Engineer: The target is a DUF3024 domain-containing protein from Psychromonas, and the binder is a nanobody.

Target sequence: MMAFTETERKKYEHLVANLIESRRRQATENGFDLSYIFDNQSIELFEIHPSTHNEQGFFHSSVAKITFIRTTHIWKISWMRGSLKWQVYRINSKVNKLSEALFIVNEDQDGCFWKLSSAT

Starting nanobody: QWQLVESGGGLVQAGGSLRLSCTASGFTFSTKMMGWYRQTAGNEREWVAFIPASGVIWYADSVKGRFTISRDNAKNTVYLQMNSLKPEDTAVYYCATQKSPRSSEMDYWGQGTPVTVSS

What is the site like?

Analyst: It spans helix residues Arg24 and Thr28, strand residues including Asp33, Ile37, Glu44, Ile48, Phe58 and His60, and loops carrying Phe32 and Gln56. Every structure here is a computed model, and every outcome is a prediction from those models, not a measurement. Numbering runs sequentially along each chain and follows no antibody scheme.

The nanobody's CDR2 lies against target Arg24, Asp33, Pro50 and their neighbours, while CDR3 reaches Ile37, Glu44 and His60. Both loops join the framework around target Gln56 to Phe58. This starting design is our first reference, and any design that improves on the reference takes its place.

Engineer: What does Phe50Ser+Trp58Thr do?

Analyst: Predicted affinity is far lower. In CDR2, Phe50 rests against target Gln56, Gly57 and Phe58, while Trp58 covers target Phe32, Ile48, His49 and Pro50. Small polar side chains probably cannot fill that space, though the variant has no reliable pose to confirm it.

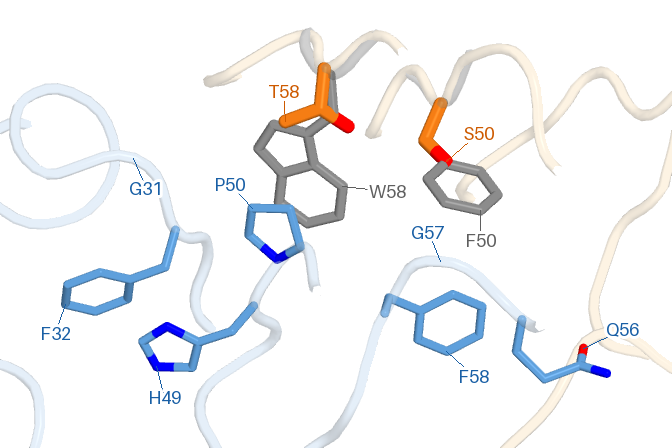
Phe50Ser+Trp58Thr is laid onto the reference pose near target Phe32, Pro50 and Phe58, with old side chains gray, new ones orange and target residues blue. Each close-up shows one of several predicted models, with close polar atoms joined by dashes; the discussion ignores those that don't recur across predictions.

Engineer: And Pro52Tyr, also in CDR2?

Analyst: It lowers predicted affinity. Proline only grazes target Asp33. The tyrosine's placement is uncertain, but its large, rigid ring may not fit there.

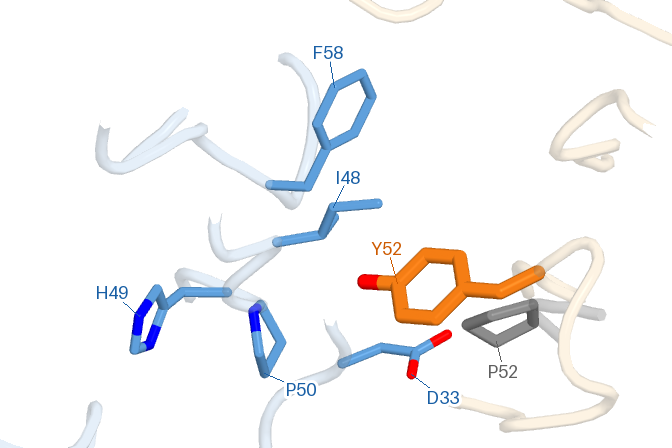
Pro52Tyr is shown near target Asp33, Ile48 and Pro50.

Engineer: How about Ser54Asp+Trp58Met?

Analyst: That design has far lower predicted affinity. Ser54 in CDR2 touches target Arg24 and hydrogen-bonds to Asp33, so an aspartate could bring two negative charges together. Methionine also lacks the broad ring of Trp58. With no dependable pose, either replacement could be responsible.

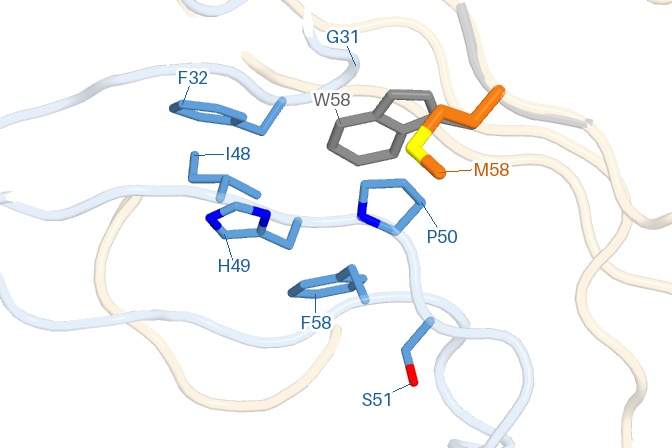
Trp58Met is overlaid on the reference pose beside target Phe32, Ile48 and Pro50.

Engineer: What happens with Phe50Trp+Ser104Tyr?

Analyst: Predicted affinity falls sharply. Phe50 already sits against target Gln56 to Phe58, and Ser104 in CDR3 brushes the same stretch. Enlarging both may crowd it, although the modelled complex is too uncertain to tell.

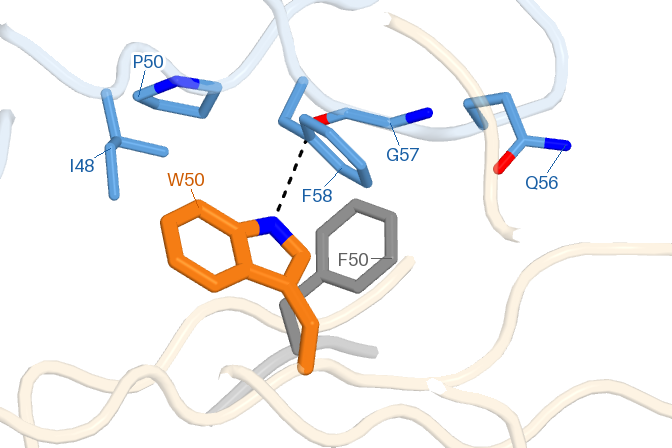
Phe50Trp appears with target Gln56, Gly57 and Phe58.

Engineer: And Ser104Thr alone?

Analyst: Predicted affinity is about the same. Threonine keeps the faint contacts with target Gln56 and Phe58 and also skims His60. Its extra methyl group seems to bury little.

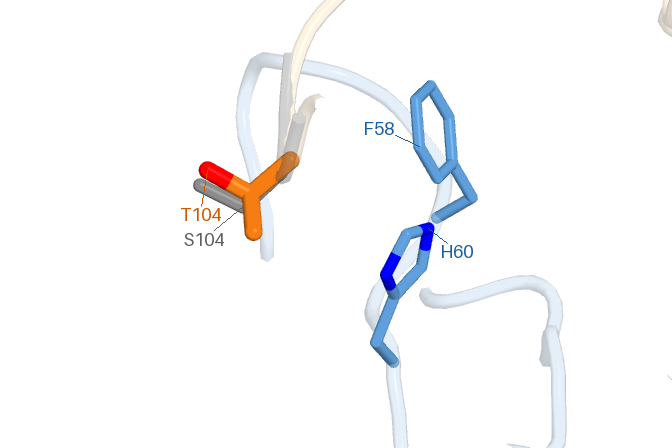
Ser104Thr is shown beside target Phe58 and His60.

Engineer: Next door, what about Ser103Gln?

Analyst: There is no clear change in predicted affinity. Position 103 loses its backbone hydrogen bond to target His60, and glutamine only brushes that residue and Phe58. However, binder Ser104 now bonds to the His60 backbone and touches target Phe59, while binder Arg102 leans on target Asp39. These shifts may cancel out.

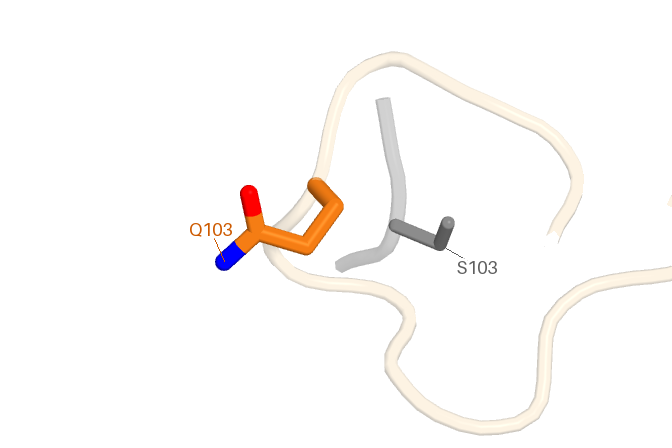
Ser103Gln is shown with no target residue near enough to draw.

Engineer: Does Glu105Tyr change anything?

Analyst: It leaves predicted affinity essentially level. Both side chains at this CDR3 position lie against target Gln56, and the ring finds no new partner.

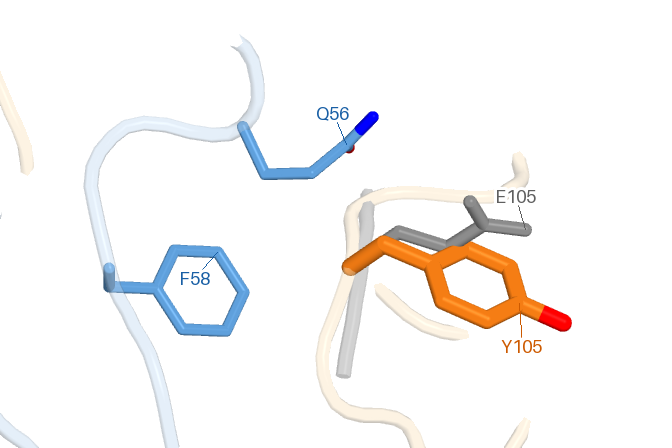
Glu105Tyr appears near target Gln56 and Phe58.

Engineer: What about Arg102His?

Analyst: Predicted affinity is lower. Arg102 in CDR3 lies along target Ile37, forms salt bridges with target Asp39 and Glu44, and bonds through its backbone to His60. Histidine is shorter and mostly neutral, so it probably cannot keep those salt bridges, though its pose is unresolved.

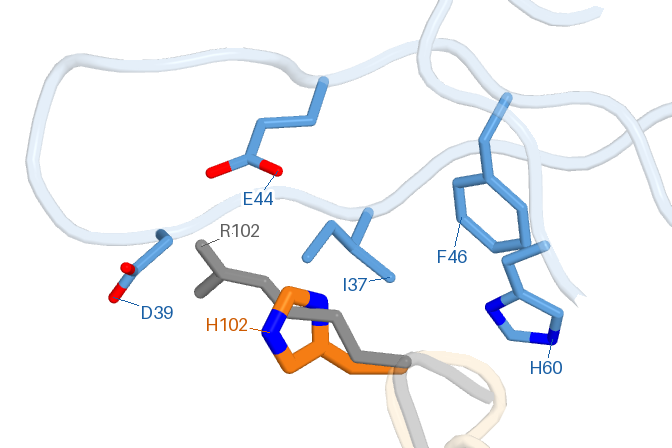
Arg102His is shown among target Ile37, Asp39, Glu44 and His60.

Engineer: And Glu105Arg?

Analyst: Predicted affinity is higher, and this design becomes the reference. Arginine touches target Gln56 just as glutamate does, and binder Gln98 loosens against target Phe58, so the contacts do not explain the gain. A positive charge may suit a site with acidic residues such as target Glu55, which would also fit neutral tyrosine making no difference.

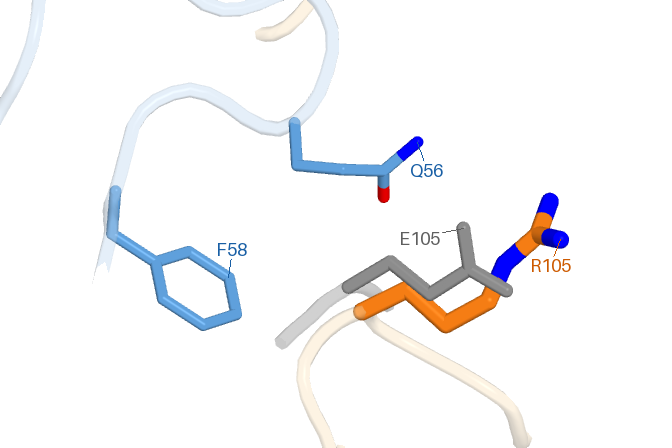
Glu105Arg is drawn with target Gln56 and Phe58.

Engineer: From there, what does Ser100Gly+Arg105Glu give?

Analyst: Much lower predicted affinity, with no trustworthy pose. It undoes the arginine beside target Gln56 and removes a serine that just reaches target Ile37. Glycine may also make CDR3 too flexible, but its share of the loss is uncertain.

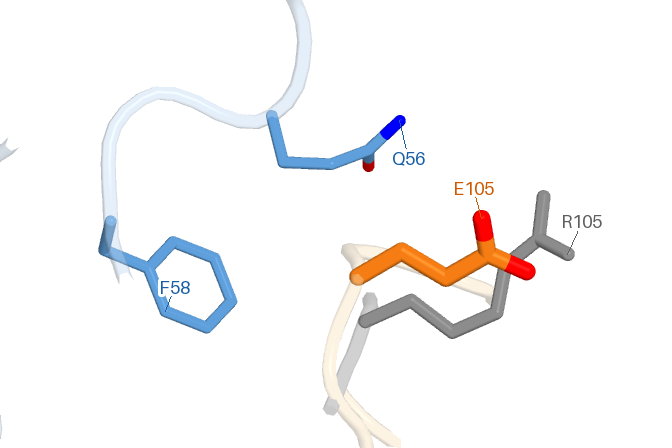
Arg105Glu is shown near target Gln56 and Phe58.

Engineer: How does Trp58Ile+Arg102Ile fare?

Analyst: Predicted affinity drops a long way. In this reference, Trp58 covers target Ile48, His49 and Pro50. Arg102 rests on target Ile37 and Phe46, pairs with target Glu44, and hydrogen-bonds to His60 and Ser62. The variant cannot be placed reliably, but isoleucine offers neither an aromatic face nor a charged tip, which probably matters.

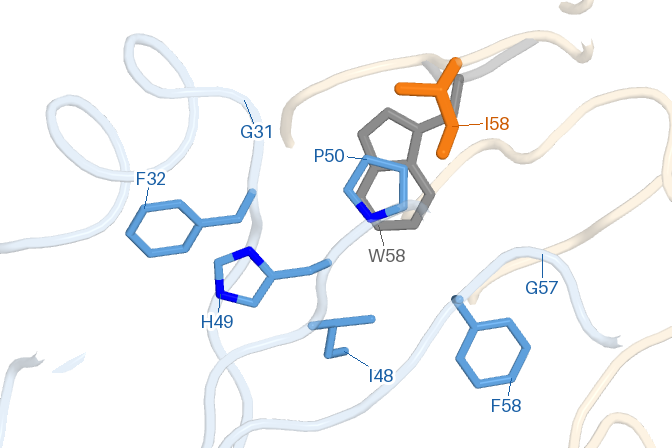
Trp58Ile is laid onto the reference pose near target Ile48, His49 and Pro50.

Engineer: And Phe50Ile+Ser54Leu?

Analyst: This pair lowers predicted affinity. Ile50 still reaches target Gly57 but loses Gln56 and Phe58. Leu54 stays against target Arg24 but has no hydroxyl to bond with Asp33. Binder Tyr37 gains contact with target Gln56, apparently too little to compensate.

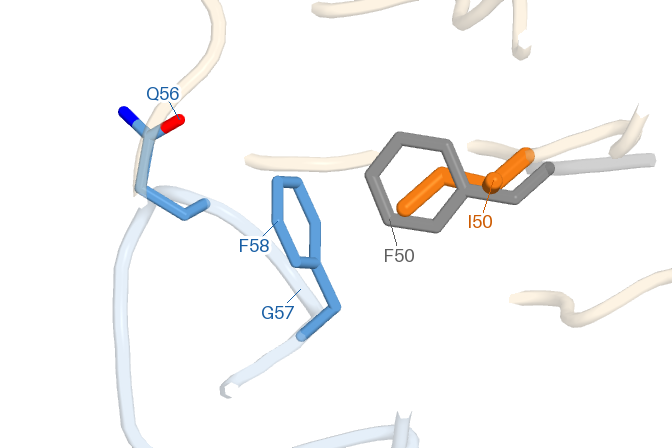
Phe50Ile appears beside target Gln56, Gly57 and Phe58.

Engineer: What comes of Trp58Phe+Gln98His?

Analyst: Predicted affinity rises, so both replacements join Arg105 in the reference. The binder's new Phe58 keeps target Pro50 and trades Ile48 and His49 for Gly31, Phe32 and Asp33. In CDR3, His98 has no stable contact, whereas glutamine grazes target Phe58 and His60. Target Gln56 also gains packing from binder Tyr37 and loses it from Trp47 and Phe50. The smaller ring may sit better, but this design alone cannot separate the two replacements.

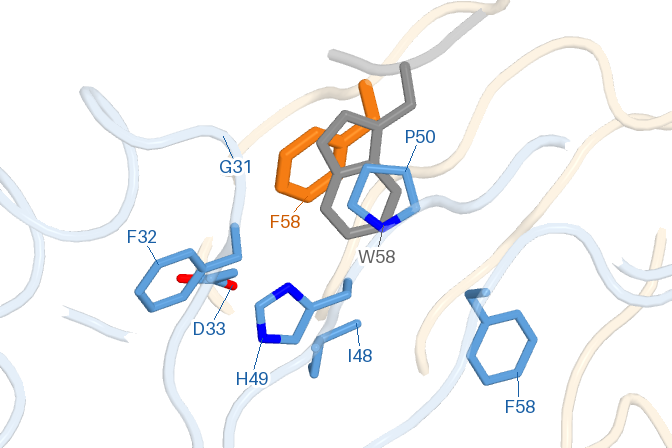
Trp58Phe is shown with target Gly31, Phe32, Asp33 and Pro50.

Engineer: What if Phe58Trp restores the tryptophan and His98 stays?

Analyst: Predicted affinity is lower. Tryptophan regains target Ile48 and loses Gly31, while binder Pro101 adds a backbone hydrogen bond to target His60. This isolates binder position 58: with His98 present, phenylalanine is favored, perhaps because it fits more closely against the target's Gly31 loop.

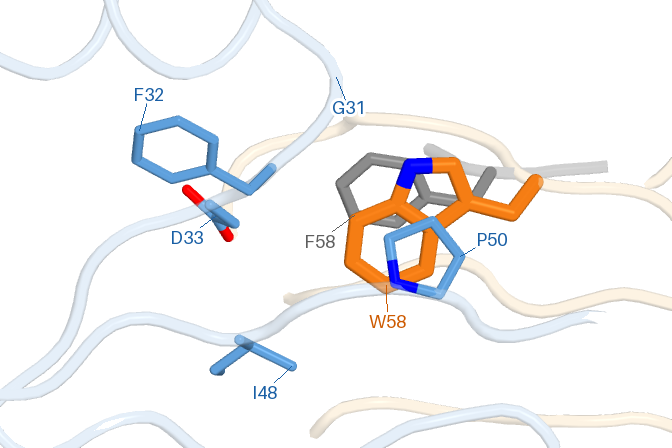
Phe58Trp is drawn beside target Gly31, Phe32, Asp33 and Ile48.

Engineer: What about Val56Ile+Arg102Tyr?

Analyst: The result is far lower predicted affinity. Val56 in CDR2 sits among target Arg24, Thr28 and Asp33, where a larger side chain might be cramped. Arg102 meets target Ile37 and His60, and tyrosine removes its charge near an acidic patch. No credible pose emerges to distinguish these explanations.

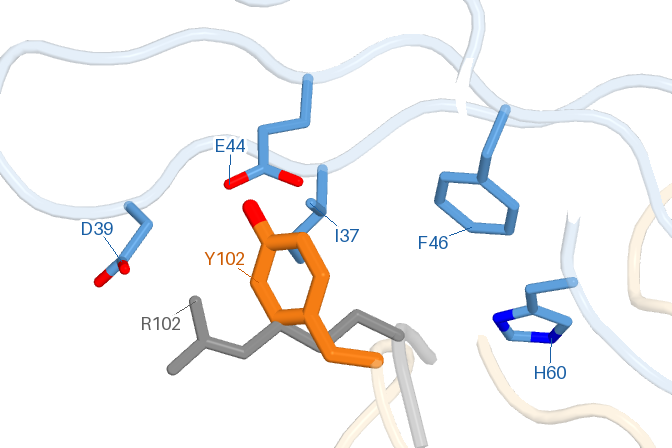
Arg102Tyr appears among target Ile37, Asp39, Glu44 and His60.

Engineer: And Arg102Thr+Ser103Gly?

Analyst: Predicted affinity is again much lower. Thr102 still touches target Ile37, and the backbone hydrogen bond to target His60 moves from position 102 to Gly103, where serine makes only light contact. Those contacts seem insufficient, perhaps because arginine's reach and charge are gone, or because glycine loosens the loop.

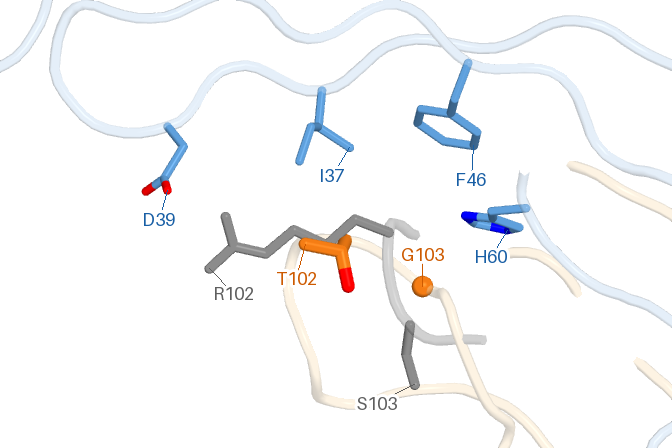
Arg102Thr+Ser103Gly is shown near target Ile37, Asp39, Phe46 and His60.

Engineer: How does Phe58Trp+Arg105Ser compare?

Analyst: It comes out lower in predicted affinity. Tryptophan gives up target Gly31 and Asp33 for Ile48, and binder Pro101 again bonds to target His60. Ser105 keeps the contact with target Gln56. Since Phe58Trp is unfavorable alone, the serine's effect is unclear.

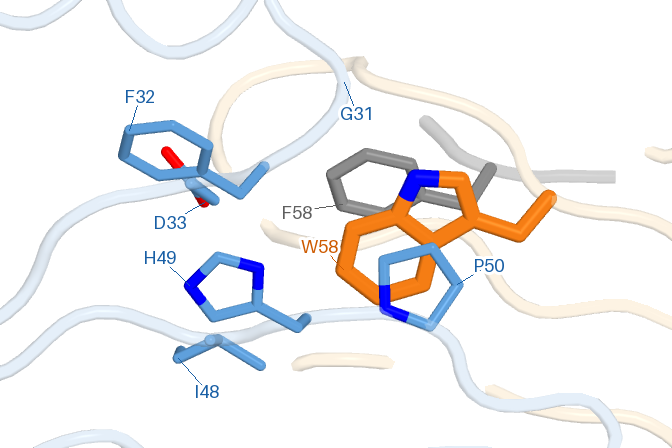
Phe58Trp appears with target Gly31, Asp33, Ile48 and Pro50.

Engineer: And Phe58Tyr+Arg102Tyr?

Analyst: Predicted affinity falls steeply, and the pose is uncertain. One replacement adds a hydroxyl to the ring lying on target Gly31 to Asp33 and Pro50, and the other removes the arginine by target Ile37 and His60. Every design lacking Arg102 fares worse, so the loss cannot be pinned on Tyr58.

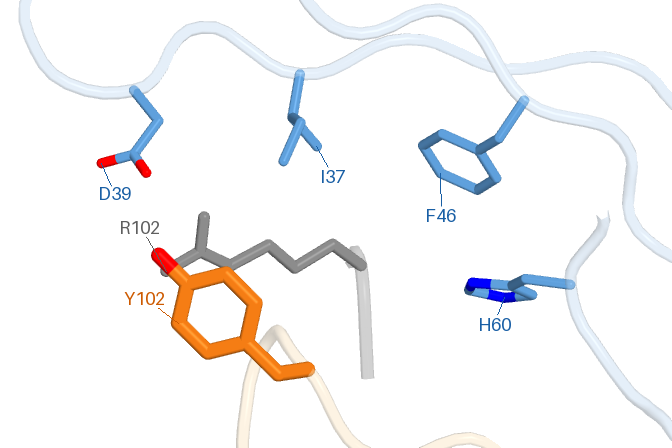
Arg102Tyr is overlaid on the reference pose near target Ile37, Asp39, Phe46 and His60.

Engineer: What does Pro52Leu do?

Analyst: It raises predicted affinity and enters the reference. Proline hardly reaches target Asp33 and Ile48, whereas leucine settles against both. Its flexible aliphatic side chain plausibly fills a gap too tight for tyrosine, although Pro52Tyr comes from a different reference.

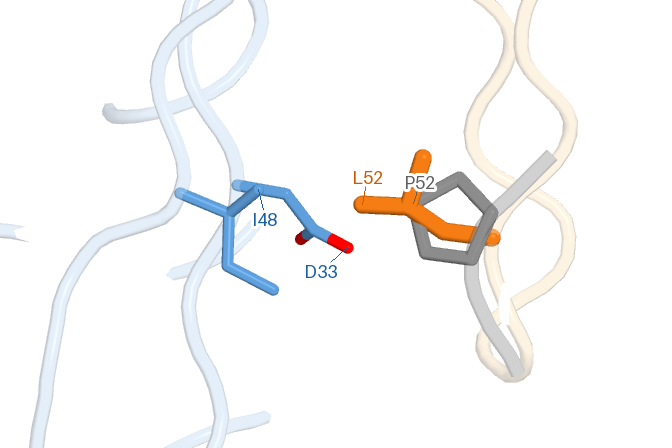
Pro52Leu is shown beside target Asp33 and Ile48.

Engineer: Which design is best overall?

Analyst: That one, which carries Pro52Leu+Trp58Phe+Gln98His+Glu105Arg and has far higher predicted affinity than the start.

Final sequence: QWQLVESGGGLVQAGGSLRLSCTASGFTFSTKMMGWYRQTAGNEREWVAFILASGVIFYADSVKGRFTISRDNAKNTVYLQMNSLKPEDTAVYYCATHKSPRSSRMDYWGQGTPVTVSS

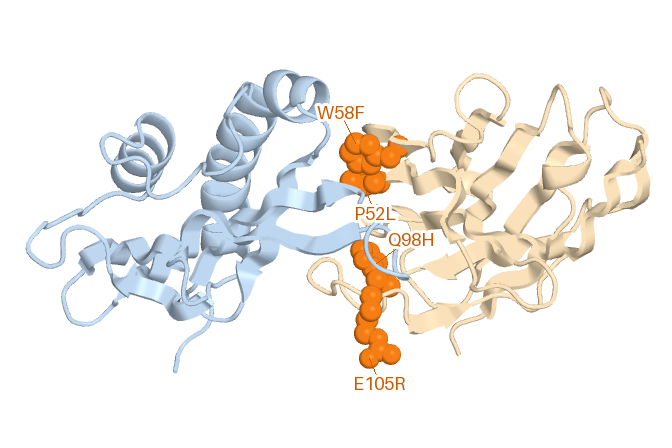
The whole final complex shows the target in pale blue and the binder in pale orange, with side chains that differ from the start as orange spheres.

Engineer: So what does this target want from a binder?

Analyst: In CDR2, the predictions favor hydrophobic side chains of matching size: leucine at 52 against target Asp33 and Ile48, and phenylalanine at 58 against target Gly31 to Asp33 and Pro50. They also favor keeping binder Phe50 on target Gly57 and Phe58, and the hydrogen-bonding Ser54 and compact Val56 by target Arg24 and Asp33, though that evidence comes only from paired replacements.

In CDR3, they favor arginine at 102, whose long chain lies on target Ile37 and Phe46 while its charge pairs with target Glu44. Arginine is also preferred at 105, beside target Gln56. Binder positions 103 and 104 tolerate glutamine and threonine respectively, and His98 has no demonstrated benefit of its own. Binder Met33, Tyr37, Trp47 and Met106 surround target Gln56 to Phe58, but no replacement tests them.

The predictions argue against replacing Arg102 or putting tyrosine at 52. Less directly, they disfavor removing the aromatic rings at binder positions 50 and 58, or introducing glycine at 100 or 103.